Biochemist: The target is an ASCH domain-containing protein from a viral metagenome.

Target sequence: MLIISFAWTTAALLAVDDGLDVKTCTRRSWNDDYARMFKAGTQVQGWDRSPRFKGQQVAVISLVQDAYLERTSWMPDKDYKAEGLLWMEKQGIMIRGQHPREFWEQWKAKDEIVYVVRFQVLKRLAPVGVYLPGERVI

Starting minibinder sequence: NEEQLRELKAELREAQRELRALQAILQRLKRQGGSKEAIKLIYQLIHMTKEEIEELQGDIRFFERMERERRQQ

In silico complex, binder last:
């Protein structure tokens, strides 16, 4: 089964807001051969860190479409929410000292070509509280 | 804070060594006609290791910036 590590976005992956998933997409700098494995209907393990870096599985996600290429300058405004950044803003969570909106604008300005992965969370295997700032930080 | 930065840098060096080893394994498998399943696994490990390296580098840069700012106050 394929694995995606969510690192600093793990809390957003695990969060539910008003009964809905918070994070429903992620963007990755994969080569084409690897990205081709990420197809609609595939179940993927969501991890906080990679297994080789003492991570643990925290979720099961299901891809809702094939991973596809997109320029970061063309990220739709709605993906600020879908990436989990709006939720992080509401929680007061900073990204290495940077406000989520500033992170988003810098990401768009880089104008990189990345693979977009859109998904729904099938199972949550850890509580969001473990991954909030000031709790069990590794 | 110096201890945290030291640990992050050690992890980065280990991850960079691992990436080089994985890339060497991939090249050997391609040359020797390794199974598609083995090649797919190595690709996954390479990409996850690259992503961990990027996270470590971001954390290191952040902590170095915080330390500089703290010392300038």

All structures and outcomes here are computed predictions, untested by experiment.

The binder's Lys40, on helix 2, rests against the target's Met37. Would binding suffer with K40M?

Structural biologist: No, predicted binding improves, so K40M is carried forward. Methionine keeps that contact and also reaches the target's Asp33. An uncharged side chain probably suits the hydrophobic Met37 better.

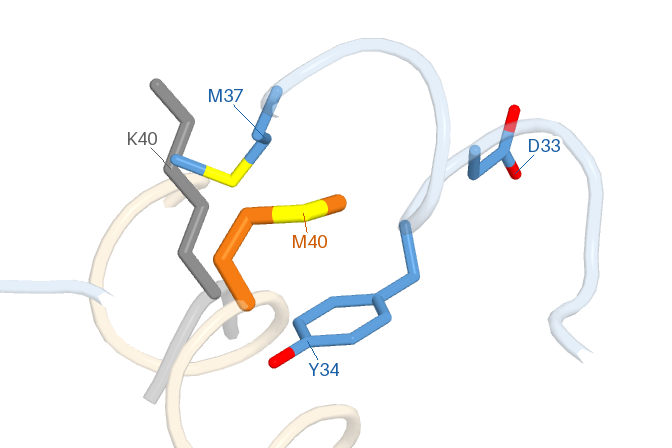
K40M near Asp33, Tyr34 and Met37, with the old side chain gray, the new one orange and target residues blue. Here and below, any dashes link polar atoms that lie close in one sampled model; only those that persist from model to model count as bonds in the text.

Biochemist: The binder's Glu18, on helix 1, forms a salt bridge with the target's Arg52, while Phe62, on helix 2, touches the target's Arg96. How do E18V and F62I together affect affinity?

Structural biologist: Predicted affinity falls sharply. Valine only grazes Arg52, isoleucine shifts to the target's Gly97, and the binder's Glu55 loses its bonds to Arg96, although its neighbor Glu54 gains one. Disturbing both arginines may explain the drop.

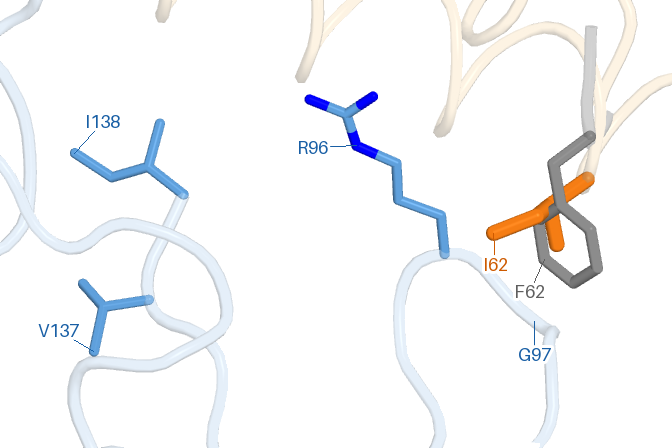
F62I near the target's Arg96 and Gly97.

Biochemist: The binder's Gln44 hydrogen-bonds to the target's Tyr34 and Ile3 backbone, and its Met48 contacts the target's Ile3, Ser50 and Pro51. Is Q44Y with M48I better, worse or the same as the best design so far?

Structural biologist: Far worse, by prediction. Tyrosine lies against Ile3 and Tyr34, while isoleucine merely brushes Ser50. The branched isoleucine may fit poorly, but the two effects can't be separated.

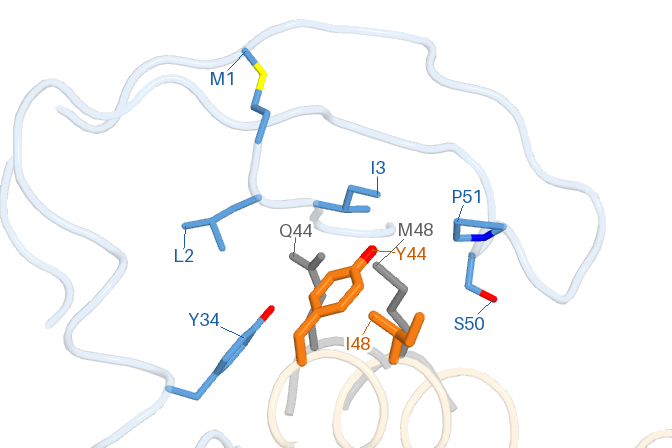
Q44Y and M48I among the target's Ile3, Tyr34, Ser50 and Pro51.

Biochemist: Would binding suffer with M48K and F62Y, replacing that methionine and the phenylalanine beside the target's Arg96?

Structural biologist: Yes, predicted binding suffers badly. No reliable bound arrangement emerges, so contacts can't explain it. A charge near the target's hydrophobic Ile3 is one plausible cost.

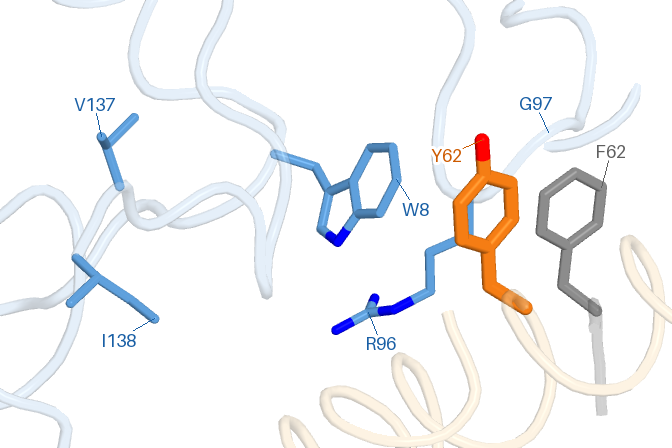
F62Y near the target's Trp8, Arg96 and Gly97.

Biochemist: The binder's Glu52 pairs with Arg49, hydrogen-bonds to the Ser50 backbone and touches Phe53, all in one target loop. What does E52Y do to affinity?

Structural biologist: Computed affinity decreases. Tyrosine leans on Arg49 and Phe53 without either polar bond, and the binder's Glu55 loses its salt bridge to the target's Arg96. Together, these losses probably outweigh the packing.

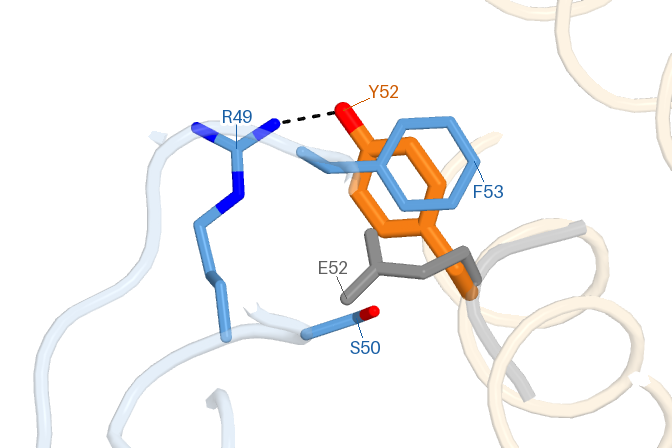
E52Y beside the target's Arg49, Ser50 and Phe53.

Biochemist: The binder's Glu51 makes a salt bridge to the target's Arg28 and a hydrogen bond to its Trp30. Is E51M better, worse or the same?

Structural biologist: Worse, in the model. Methionine settles against the target's Ser5, Phe6 and Arg28, but nonpolar contact apparently can't replace the carboxylate's bonds.

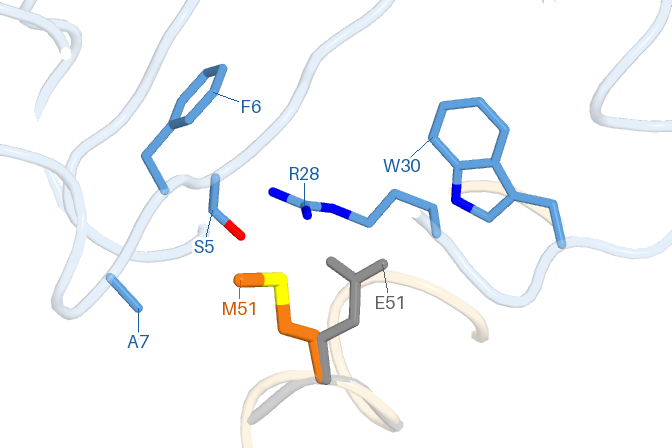
E51M among the target's Ser5, Phe6, Arg28 and Trp30.

Biochemist: E52A replaces the glutamate paired with the target's Arg49, and G58Q a glycine that scarcely reaches the target's Arg96. Would binding suffer?

Structural biologist: Yes, a large loss is predicted. Glutamine now meets Arg96, but alanine retains only the target's Phe53. Leaving Arg49 without that partner seems a likely cost, though neither mutation is isolated.

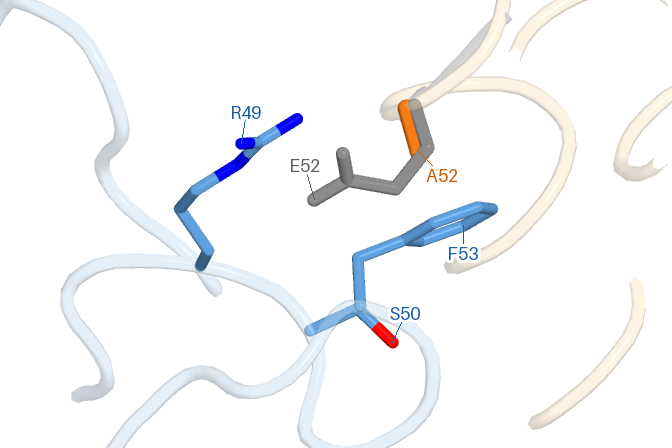
E52A beside the target's Arg49, Ser50 and Phe53.

Biochemist: Evaluate Q44E with D59N. The glutamine bonds to the target's Ile3 and Tyr34, and the aspartate forms a salt bridge with its Arg96.

Structural biologist: Expected affinity decreases. Glutamate only touches Tyr34, and asparagine holds Arg96 by a hydrogen bond. The cause could be the lost charge pair, an unpartnered charge at binder position 44, or both.

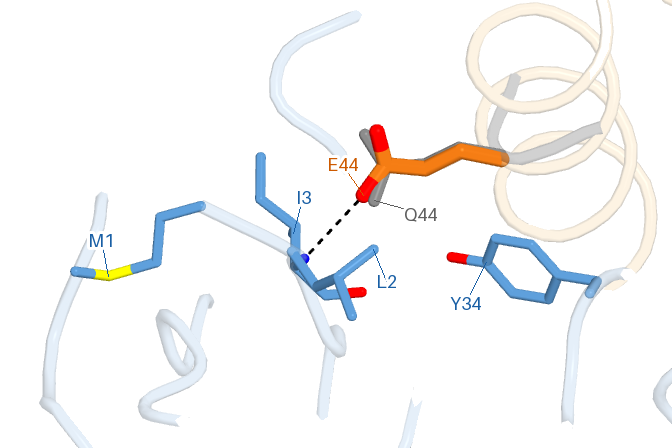
Q44E near the target's Ile3 and Tyr34.

Biochemist: How does E51W with D59E compare with the best design so far? The original acids pair with the target's Arg28 and Arg96, respectively.

Structural biologist: It is predicted to be much worse. Tryptophan bonds to the target's Ser5 backbone and covers its Ala7 and Arg28, while the longer acid hardly contacts Arg96. Both salt bridges vanish, suggesting that geometry matters alongside charge.

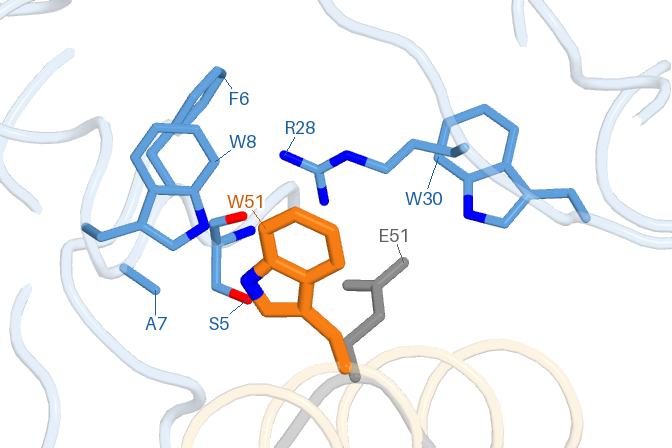
E51W among the target's Ser5, Ala7, Arg28 and Trp30.

Biochemist: Would binding suffer with Q44M alone, given that glutamine's hydrogen bonds to the target's Ile3 and Tyr34?

Structural biologist: No, predicted binding holds steady, and the binder keeps Gln44. Methionine nestles against the same residues, so packing can apparently substitute for those bonds.

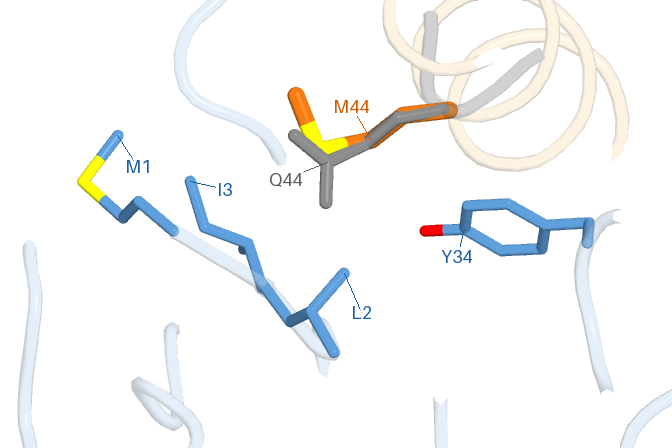
Q44M near the target's Ile3 and Tyr34.

Biochemist: What is the effect of E51S with E52R, replacing the glutamates paired with the target's Arg28 and Arg49?

Structural biologist: Modelled affinity drops steeply, and the binder can't be placed with confidence. Removing two acids and adding a positive charge opposite arginines plausibly turns attraction into repulsion.

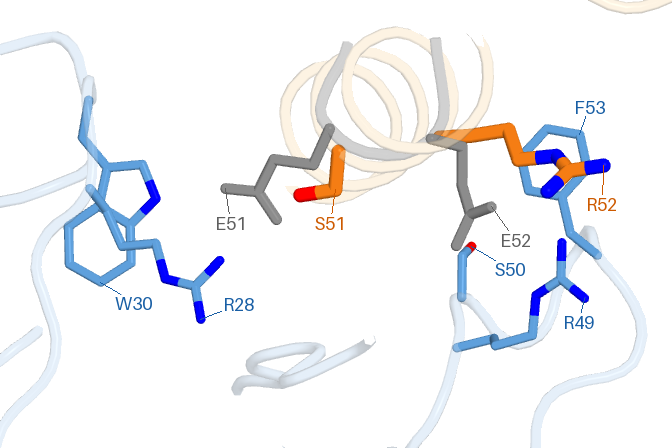
E51S and E52R near the target's Arg28, Trp30, Arg49 and Phe53.

Biochemist: The binder's His47 touches the target's Trp30 and Tyr34 and hydrogen-bonds to its Asn31. The binder's Met48 meets the target's Ile3, Ser50 and Pro51. Is H47F with M48L better, worse or the same?

Structural biologist: Better, by prediction, and both join K40M in the best design so far. Phenylalanine sits against Trp30, Asn31 and Tyr34, while leucine keeps just Ile3. A nonpolar ring may suit that aromatic patch, though either mutation could supply the gain.

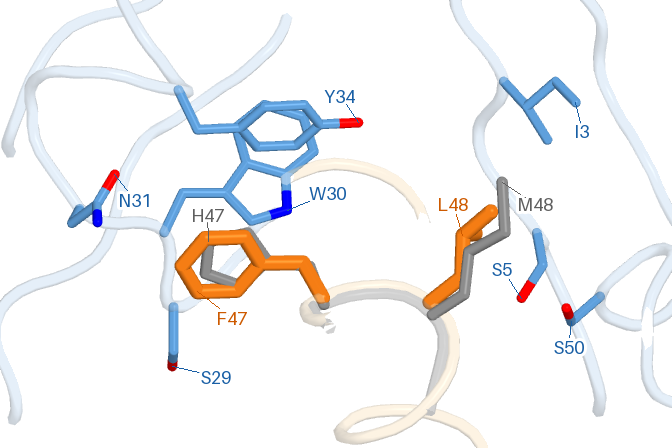
H47F and M48L among the target's Ile3, Trp30, Asn31 and Tyr34.

Biochemist: Now the binder's Glu52 pairs with the target's Arg49 and touches its Phe53. Would binding suffer with E52Y in this background?

Structural biologist: No, it is expected to hold steady, and Glu52 stays. Tyrosine again contacts both residues. This time there is no hydrogen bond to the target's Ser50 to lose, and the binder's Glu55 keeps its salt bridge, which may explain the tolerance.

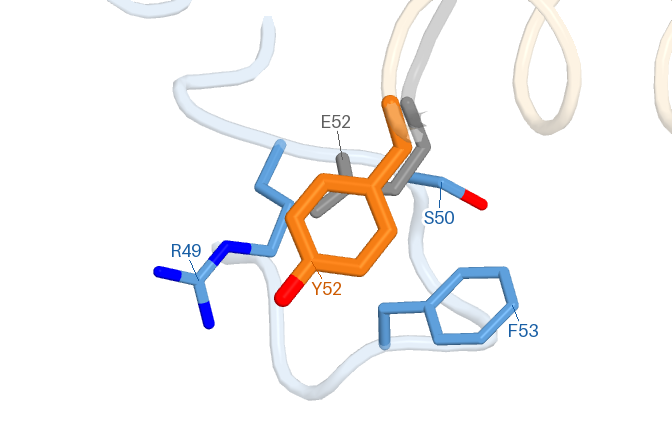
E52Y beside the target's Arg49, Ser50 and Phe53.

Biochemist: The binder's Leu45 lies against the target's Arg52. How does L45V affect affinity?

Structural biologist: No discernible effect is predicted, so leucine stays. Valine still reaches Arg52, suggesting that a smaller hydrophobic side chain suffices.

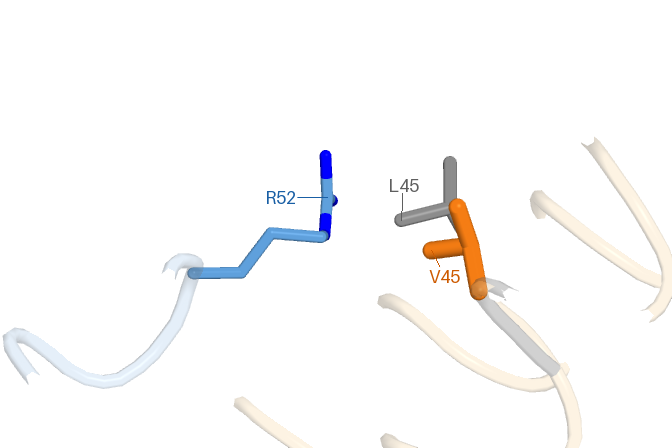
L45V beside the target's Arg52.

Biochemist: Is the Q44K and E52K variant better, worse or the same? The glutamine now bonds to the target's Met1, Ile3 and Tyr34, and the glutamate pairs with its Arg49.

Structural biologist: Far worse in the prediction, with no trustworthy bound structure to inspect. Repulsion between lysine and Arg49 is plausible, but either mutation could contribute.

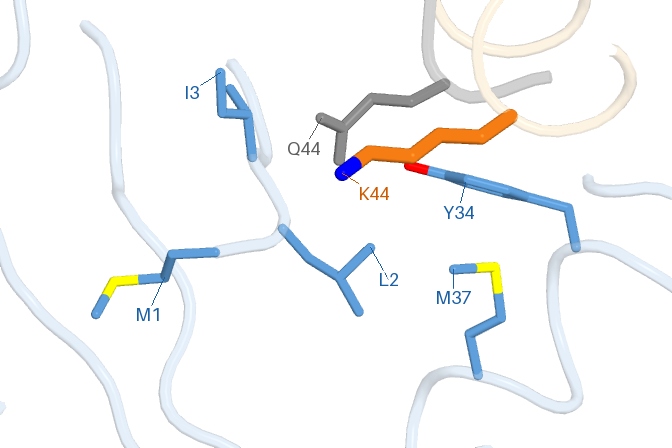
Q44K near the target's Met1, Ile3 and Tyr34.

Biochemist: Q44M replaces that same glutamine, and E55K a glutamate that touches the target's Ala7 and bonds to its Trp8 and Arg96. Would binding suffer with both?

Structural biologist: Yes, predicted binding weakens. Methionine contacts the target's Ile3 and Tyr34. Lysine lies along Ala7 and Trp8, close to the target's like-charged Arg49, and both salt bridges to Arg96 disappear. Since Q44M was neutral earlier, the charge reversal is the likelier cause.

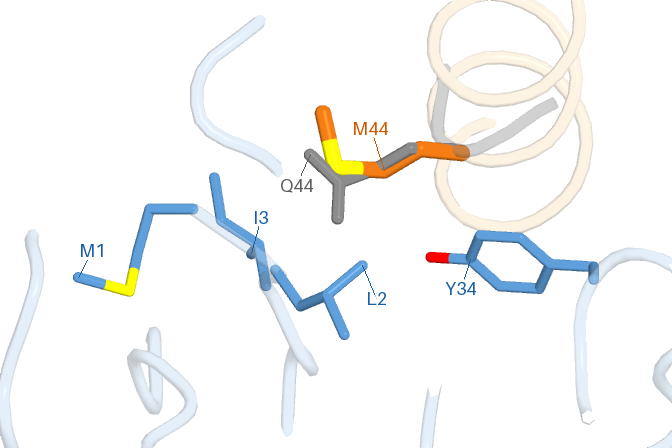
Q44M near the target's Met1, Leu2, Ile3 and Tyr34.

Biochemist: Evaluate L48F with E52L. The original leucine touches the target's Ile3, and the glutamate its Arg49 and Phe53.

Structural biologist: Computed affinity decreases greatly. Phenylalanine spreads across the target's Ile3 through Ser5, plus Ser50 and Pro51, while the new leucine meets Arg49 and Phe53 without a salt bridge. Crowding, lost charge or both may outweigh the added contact.

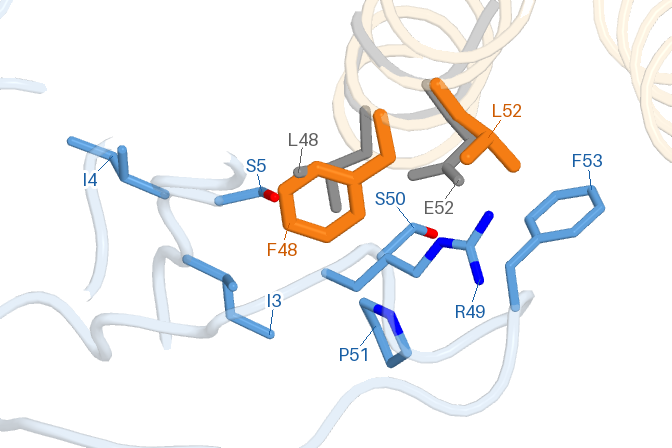
L48F and E52L among the target's Ile3, Ser5, Arg49, Pro51 and Phe53.

Biochemist: Which design is best overall?

Structural biologist: The one carrying K40M, H47F and M48L, which is predicted to bind far better than the start.

Final sequence: NEEQLRELKAELREAQRELRALQAILQRLKRQGGSKEAIMLIYQLIFLTKEEIEELQGDIRFFERMERERRQQ

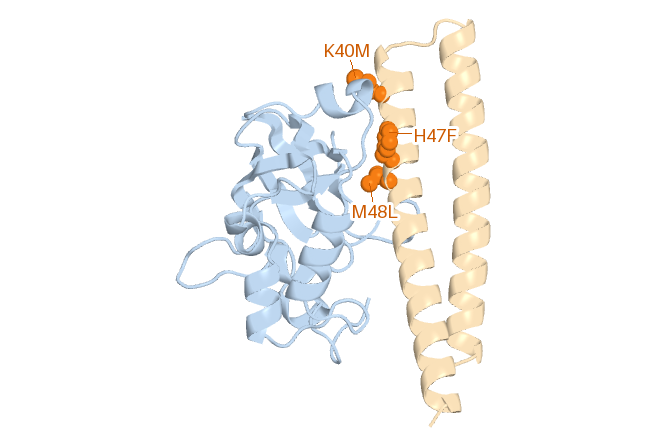
The final complex, with the target pale blue, the binder pale orange and side chains that differ from the start as orange spheres.

Biochemist: What does this target want from a binder?

Structural biologist: The predictions favor a helix 2 with a largely hydrophobic stretch followed by an acidic one. In the first, they favor Met40 against the target's Met37, Phe47 against its Trp30 and Tyr34, and Leu48 against its Ile3, with the last two mutations supported only as a pair. Binder position 44 accepts glutamine or methionine, and 45 leucine or valine.

In the acidic stretch, they favor Glu51 facing the target's Arg28, Glu52 facing its Arg49, and Glu55 and Asp59 facing its Arg96. Tyrosine at 52 is tolerated in only one background. They disfavor positive charges in this stretch and trading Glu51 for hydrophobic bulk. Changes to the binder's Glu18, Asp59 and Phe62 also look risky, though that evidence comes only from paired mutations.